# A nanobody against YhgF

The nanobody in this run covered a face of protein YhgF from Bacillota where several strands and their connecting loops expose aromatic, aliphatic and charged side chains. Its three CDRs and part of its framework lay against this surface. Structures and effects on binding were all computed, not measured.

Target sequence: MRPERDPRDELPAPLLKKDVLQLEDLKSGMELQGTVRNVVDFGAFVDIGVKQDGLVHISKLTKRFVKHPLDIVSVGDIVTVWVDSVDKQKGRVSLTMLPPGE

Starting nanobody: DVQLVESGGGLVQPGGSLRLSCAYSGSTSSVVNVDWYRQAPGKERELVAGIYLLSAGIADSTNYADSVKGRFTISRDSAKNTVYLQMNSLKPEDTAVYYCNAYVERGGKYYKYWGQGTQVTVSS

In silico complex, binder last:
């Protein structure tokens, strides 16, 4: 059995805002910076440079229970996120504001 | 439009279990998130659990209030357009009207729909 690598040491470098990202370029664990575009009761939609905004689900904003995502983020905030999963069927990206391995 | 019907409420003894169902109909392919809320008499409506709906083969994102973690499980059956709340180890403090709340995405905008609620009573 091969030893597991530390996921944090192997995360992709943040992409520059000027780079054109496609949905197919995204991989789980990729670190990105993005701009909060919309905040709804179940999370925050973040522009990471692809066609569809990615969702930071309310459970992924911070470790503690959050009553509403507006308690943590606001439209226009620049946030660091990691790709949690990519749903190519629905064209959606799930993001987390929790660093991987935490 | 989306219509929501909760069911599965009732009277149960402490330590018991119930499974709530939230069946959604209408524009069901546009439903992106379903939450369960509850409201006890004299208290504010509070989030209990939520599920963000993803394609088959991708784990759904779920959220739980601290007071229910480890006792309640949210899940769904996409073929039936139904979200469930399995409620185990029920306590008198869980007594409330439980509501489901669906978010529908349409043209880049999100719309909220509520069910009528189902009563859960935990009492000896």
């Amino acid at each position: 059995m091969r030893p597991e690598r530390d996921p944090r040491d192997e995360l992709p470098a943040p992409l520059l805002k000027k780079d054109v990202l496609q949905l197919e370029d995204l991989k789980s664990g990729m670190e990105l910076q993005g701009t909060v575009r919309n905040v709804v009761d179940f999370g925050a939609f973040v522009d990471i440079g692809v066609k569809q905004d990615g969702l930071v689900h309310i459970s992924k904003l911070t470790k503690r229970f959050v009553k509403h995502p507006l308690d943590i983020v606001s439209v226009g905030d620049i946030v660091t996120v990691w790709v949690d999963s990519v749903d190519k069927q629905k064209g959606r990206v799930s993001l987390t504001m929790l660093p991987p391995g935490e | 439009d989306v219509q929501l019907v909760e069911s599965g409420g009732g009277l149960v003894q402490p330590g018991g279990s119930l499974r709530l169902s939230c069946a959604y109909s209408g524009s069901t392919s546009s439903v992106v998130n379903v939450d369960w809320y509850r409201q006890a008499p004299g208290k504010e409506r509070e989030l209990v659990a939520g599920i963000y709906l993803l394609s088959a083969g991708i784990a759904d994102s779920t959220n739980y209030a601290d007071s229910v973690k480890g006792r309640f499980t949210i899940s769904r059956d996409s073929a039936k357009n139904t979200v469930y709340l399995q409620m185990n180890s029920l306590k008198p403090e869980d007594t409330a009207v439980y509501y489901c709340n669906a978010y529908v995405e349409r043209g880049g905008k999100y719309y909220k729909y509520w069910g009528q609620g189902t009563q859960v009573t935990v009492s000896s």

Residues are numbered sequentially along each chain, not by an antibody scheme. Every mutation was made in the nanobody, on the best design so far.

## The surface around target Phe42

The first design carried p.Tyr52Thr in CDR2, where the tyrosine had rested against target Phe42 and Leu55. By the model, it was far less likely to bind than the start. No reliable pose emerged, probably because threonine is too short to cover that hydrophobic pair.

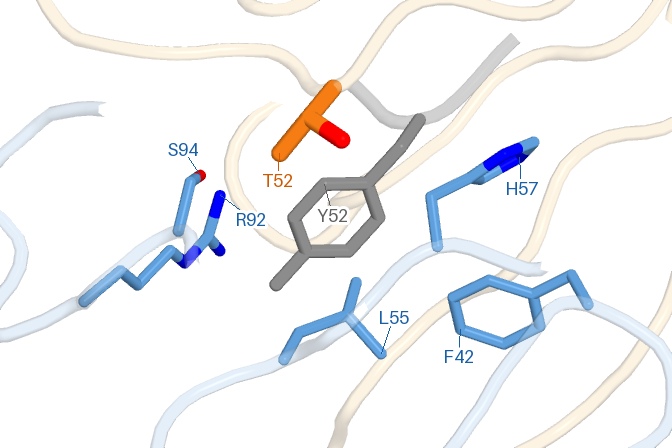
The p.Tyr52Thr site near target Phe42, Leu55 and His57, with the old side chain gray, the new one orange and target residues blue. In every panel, a dashed line is a polar contact in that particular model; the text goes by what most predictions agree on, which may be fewer bonds.

In CDR3, p.Tyr103Arg replaced a residue that hydrogen-bonded to target Asp41 and lay against both Asp41 and Phe42. This design came out far behind in the prediction and could not be placed with confidence. Arginine might in principle pair with the aspartate, but apparently could not stand in for the ring.

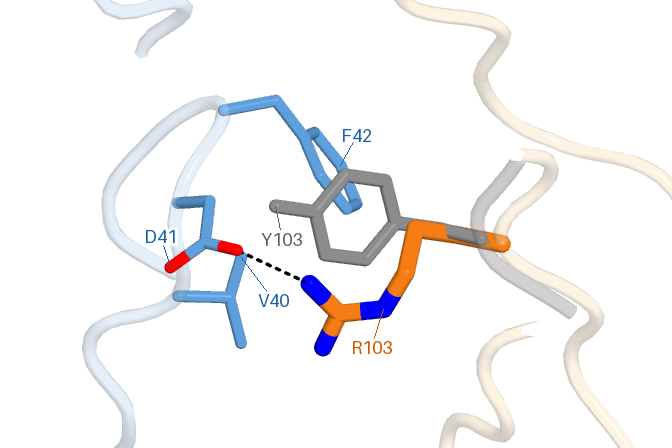
The p.Tyr103Arg site beside target Val40, Asp41 and Phe42.

The mutation p.Asn33Glu altered a CDR1 residue in contact with target Phe42. The predicted effect was positive, and this became the best design so far. Glutamate kept the Phe42 contact and added a hydrogen bond to target His57, plausibly because its extra methylene brought an acceptor within reach of the imidazole.

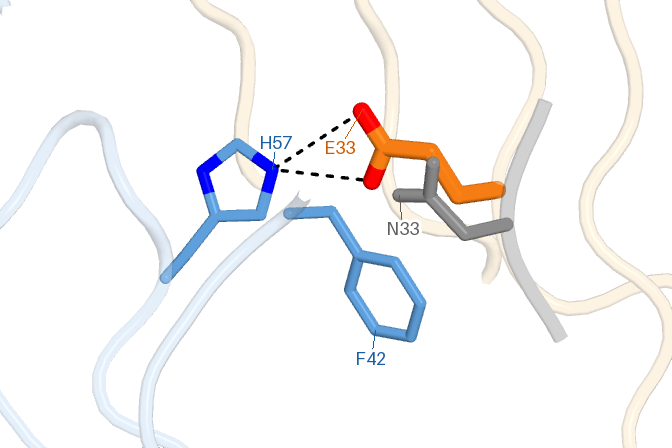
The p.Asn33Glu site with target Phe42 and His57.

With Glu33 in place, Tyr103 still leaned on target Asp41 and Phe42, though without its hydrogen bond, and the next design introduced p.Tyr103His. It was predicted to bind much worse and was dropped. The pose was uncertain, suggesting that a smaller, more polar ring covered the site poorly.

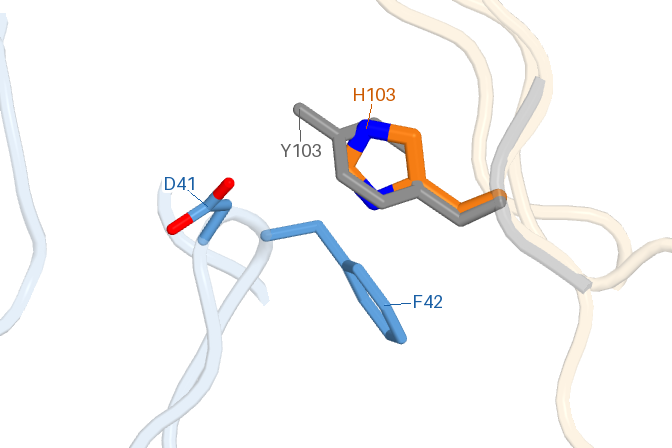
The p.Tyr103His variant overlaid on the earlier pose, near target Asp41 and Phe42.

Another design, p.Tyr103Ile, put an aliphatic side chain against the same target pair. The predicted effect was strongly negative, with no dependable pose. Hydrophobicity alone seemed insufficient, as branched isoleucine has neither tyrosine's flat face nor its reach.

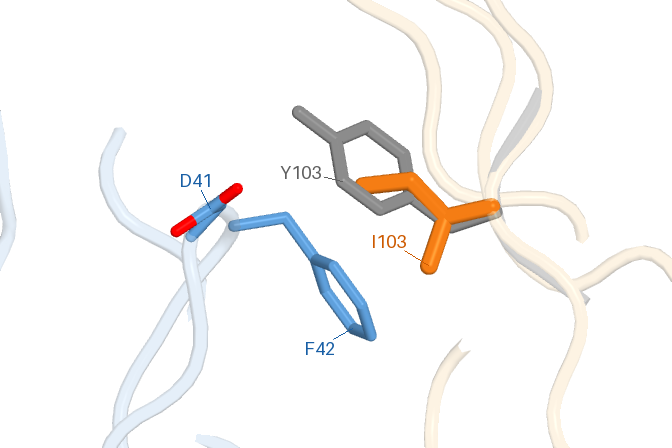
The p.Tyr103Ile variant superimposed on the earlier pose, by target Asp41 and Phe42.

Then p.Tyr103Arg was tried alongside Glu33, again removing the ring from target Asp41 and Phe42. It fell far behind the best design so far in the prediction. The model again found no convincing arrangement, so the added His57 bond evidently did not compensate.

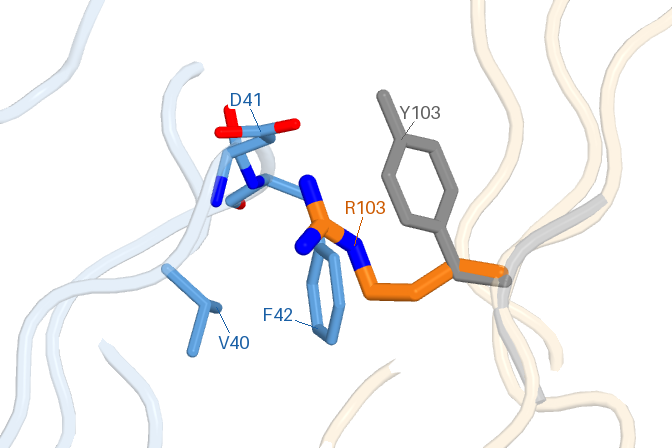
The p.Tyr103Arg variant laid onto the earlier pose, with target Val40, Asp41 and Phe42.

## CDR2 at the charged edge, and CDR1 at His57

Leu54 of CDR2 only grazed target Ser85, Asp87, Lys90 and Ser94 when p.Leu54Ile swapped it for its isomer. The model made this design much less likely to bind, and leucine stayed. The pose shifted, leaving isoleucine brushing just Asp87 and Lys90. Such faint contacts do not explain so large a loss, although branching nearer the backbone may have disturbed the loop.

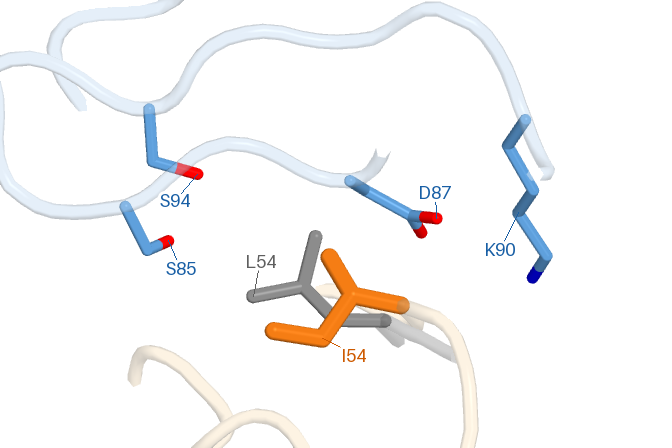
The p.Leu54Ile site among target Ser85, Asp87, Lys90 and Ser94.

Next door, p.Leu53Phe enlarged a residue that by then made only light contact with target Lys90 and Arg92. The design came out ahead in the prediction, and Phe53 was carried forward with Glu33. Its backbone hydrogen-bonded to Lys90, while nanobody Glu105 in CDR3 gained a salt bridge to target Arg92. Neither bond involved the ring itself, so the benefit may have come from how the loops settled around it.

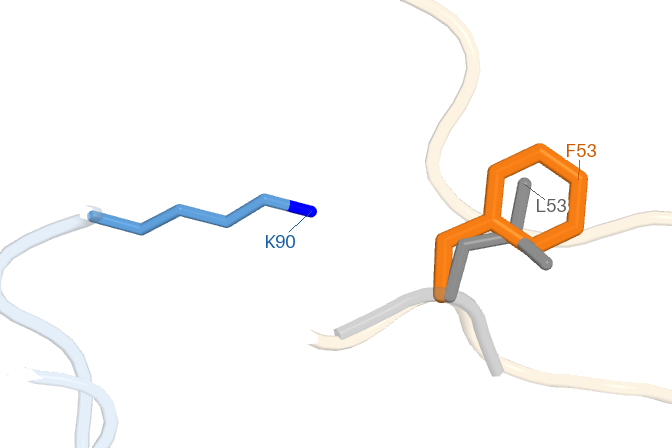
The p.Leu53Phe site next to target Lys90.

On this background, p.Glu33Asn restored the original residue where glutamate had touched target Phe42 and bonded to His57. The predicted effect was large and negative, so Glu33 remained. Asparagine still touched Phe42 but lost the His57 bond, and the pose moved.

Nanobody Val32 and Tyr52 left Phe42, and Leu47 left target Phe65. New contacts from nanobody Val32, Asp35 and Glu44 to target Arg92, His57 and Lys67, respectively, did not make up the predicted loss. Glu33 thus appeared to help hold the whole nanobody in register.

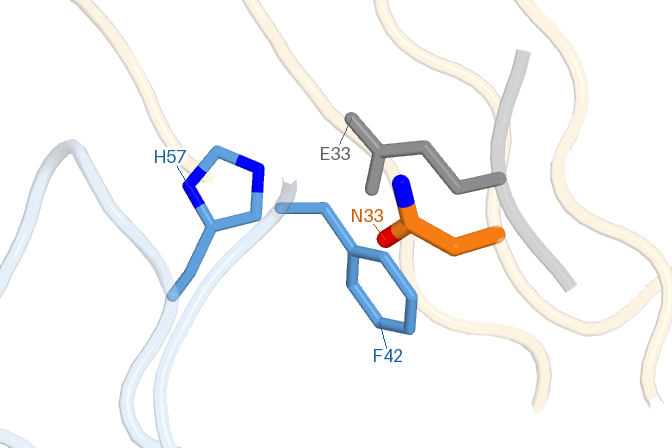
The p.Glu33Asn site with target Phe42 and His57.

The mutation p.Leu54Lys placed a positive charge where leucine skimmed target Ser85, Asp87, Lys90 and Ser94. This design was predicted to bind better and became the best design so far, retaining Glu33 and Phe53. Lysine formed a salt bridge with target Asp84 and hydrogen bonds to Ser85 and Ser94. Its long, flexible chain and terminal amine seemed suited to polar groups that leucine could not engage.

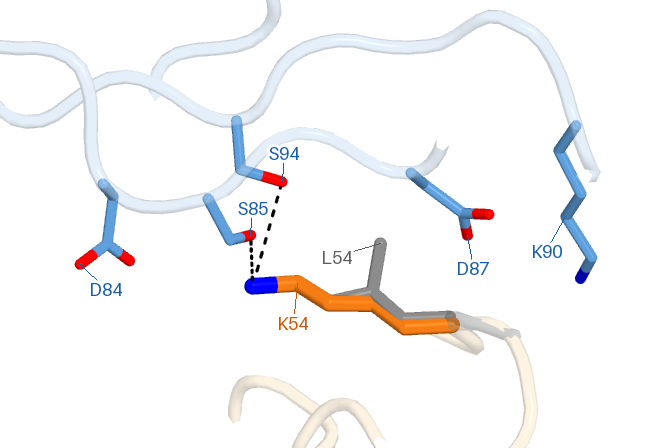
The p.Leu54Lys site among target Asp84, Ser85, Asp87, Lys90 and Ser94.

## CDR3 and CDR2 across the aromatic and acidic patches

Tyr103 was now hydrogen-bonded to target Asp41 again, still lying against it and Phe42, when p.Tyr103His was revisited. By the model, binding became far less likely, and the tyrosine stayed. The complex had no trustworthy pose, which implied that gains elsewhere had not made the larger ring dispensable.

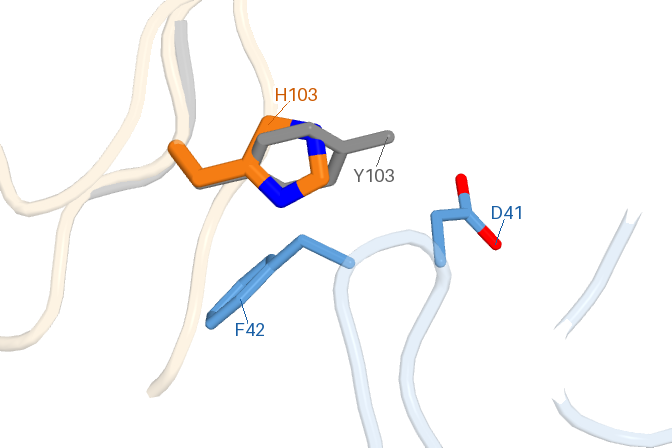
The p.Tyr103His variant overlaid on the preceding pose, beside target Asp41 and Phe42.

The design with p.Lys54Glu reversed the charge that had paired with target Asp84 and bonded to Ser85 and Ser94. It came out behind in the prediction, and lysine was kept. Glutamate retained only the Ser94 bond, while neighbouring nanobody Ser55 lost its backbone bond to target Asp87 and its contact with Gln89. Repulsion from Asp84 and Asp87 was a likely contributor.

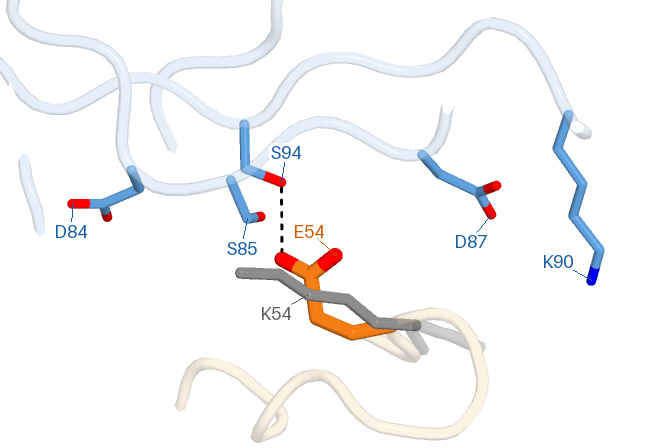
The p.Lys54Glu site among target Asp84, Ser85, Asp87, Lys90 and Ser94.

Further along CDR3, p.Tyr110Ile changed a residue that spread over target Val40, Phe42 and Phe45. The predicted effect was strongly negative, and no secure pose was found. Isoleucine matches the nonpolar character of this patch but was probably too compact to span it.

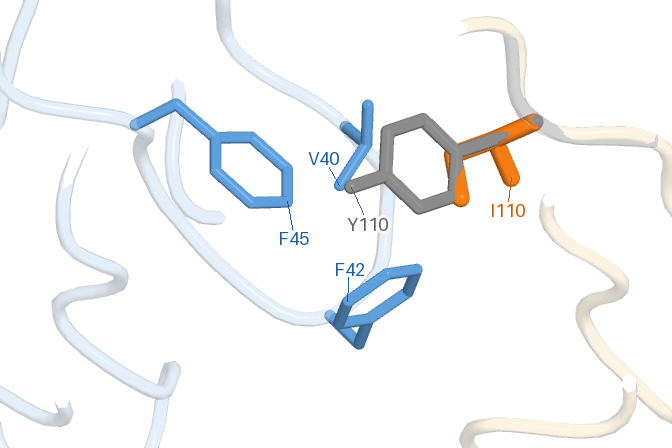
The p.Tyr110Ile variant laid onto the earlier pose, facing target Val40, Phe42 and Phe45.

Back in CDR2, p.Tyr52Gln replaced a ring that now contacted target His57 as well as Phe42 and Leu55. This design was predicted to bind far worse and lacked a reliable placement. Glutamine is longer than the threonine tried earlier, so the missing feature in both was more likely a broad aromatic surface than length alone.

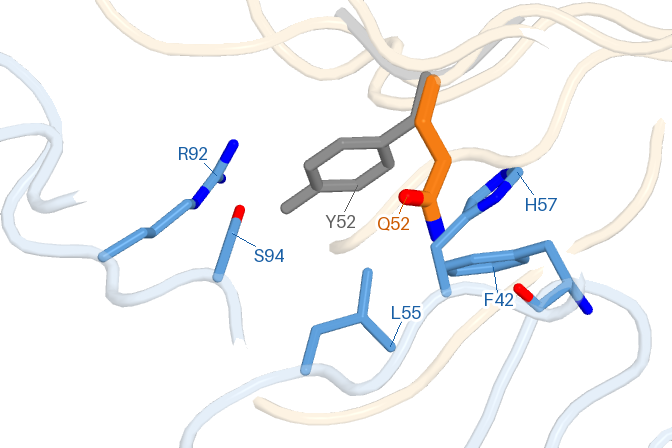
The p.Tyr52Gln variant superimposed on the earlier pose, near target Phe42, Leu55 and His57.

With p.Tyr110Arg, a long, charged side chain took over from the ring on target Val40, Phe42 and Phe45. The design landed far behind in the prediction, its pose unresolved. Even with target Asp41 nearby, arginine presumably made a poor cover for the nonpolar patch, and like isoleucine it lacked an aromatic ring.

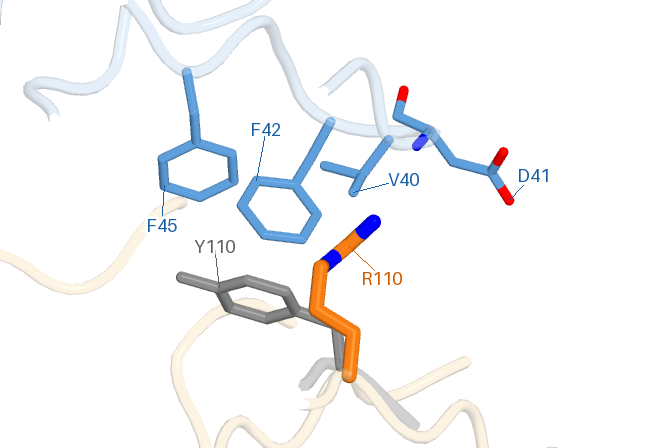
The p.Tyr110Arg variant overlaid on the earlier pose, with target Val40, Asp41, Phe42 and Phe45.

The mutation p.Phe53Asp put an acid where phenylalanine now only brushed target Lys90. Binding was much less likely by the model, so Phe53 was retained. Aspartate did form a salt bridge to Lys90, but nanobody Lys54 lost its bonds to target Ser85 and Ser94, and Ser55 lost its backbone bond to Asp87. Nanobody Lys54, Ser55 and Ile58 picked up packing contacts instead. A bulky hydrophobic residue at 53 may therefore matter mainly for positioning its neighbours.

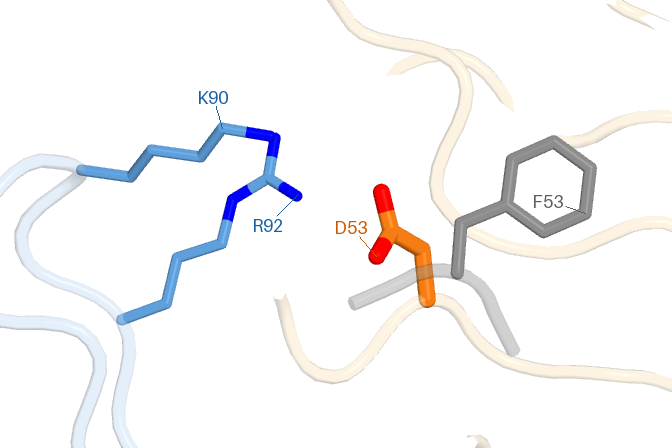
The p.Phe53Asp site near target Lys90 and Arg92.

In p.Tyr103Gln, an amide replaced the phenol that bonded to target Asp41 and rested against it and Phe42. The predicted effect was again large and negative, without a credible pose. Glutamine can donate a hydrogen bond, but that ability seemed insufficient without tyrosine's ring.

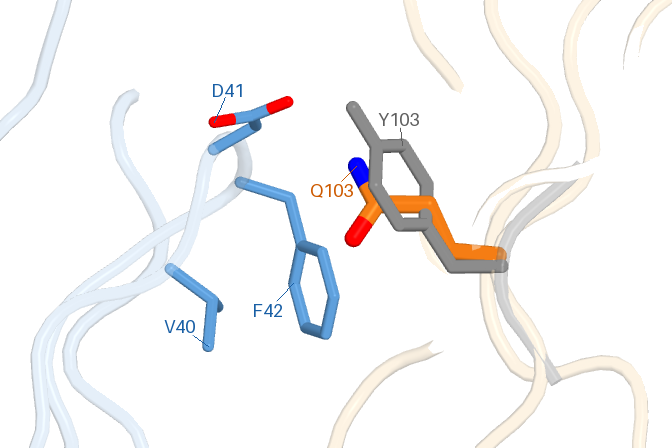
The p.Tyr103Gln variant laid onto the earlier pose, beside target Val40, Asp41 and Phe42.

## The interface as a whole

The best design overall combined p.Asn33Glu, p.Leu53Phe and p.Leu54Lys. It was predicted to bind far better than the start, with a confidently modelled interface.

Final nanobody: DVQLVESGGGLVQPGGSLRLSCAYSGSTSSVVEVDWYRQAPGKERELVAGIYFKSAGIADSTNYADSVKGRFTISRDSAKNTVYLQMNSLKPEDTAVYYCNAYVERGGKYYKYWGQGTQVTVSS

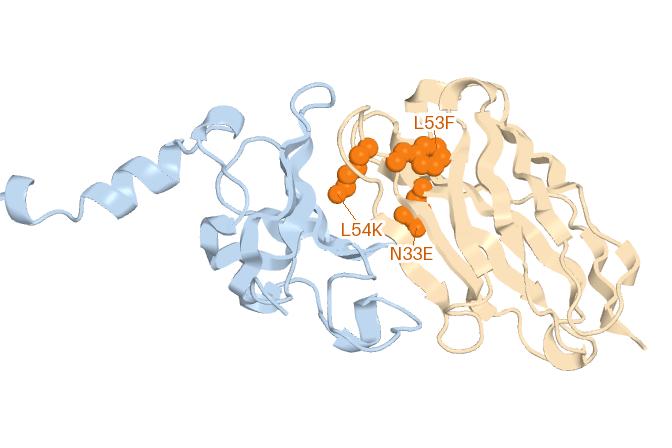
The final complex, with the target pale blue, the nanobody pale orange and the mutated side chains as orange spheres.

The predictions favored tyrosines at nanobody positions 52, 103 and 110, surrounding target Phe42 and extending to Leu55, Asp41 and Phe45, respectively. Every replacement tried there cost the model its confidence in the pose, although phenylalanine and tryptophan were not tested.

Around that core, they favored glutamate at 33 to reach target His57, a large hydrophobic residue at 53, and lysine at 54 to meet target Asp84, Ser85 and Ser94. Salt bridges from nanobody Glu105 to target Arg92 and from Lys112 to Asp41 were also present, as were framework contacts with target Phe65, but those nanobody positions were never varied.

The predictions argued against giving up the tyrosine rings, shortening residue 33 to asparagine, placing isoleucine or an acid at 54, or gaining a salt bridge at 53 at the expense of the neighbouring CDR2 hydrogen bonds.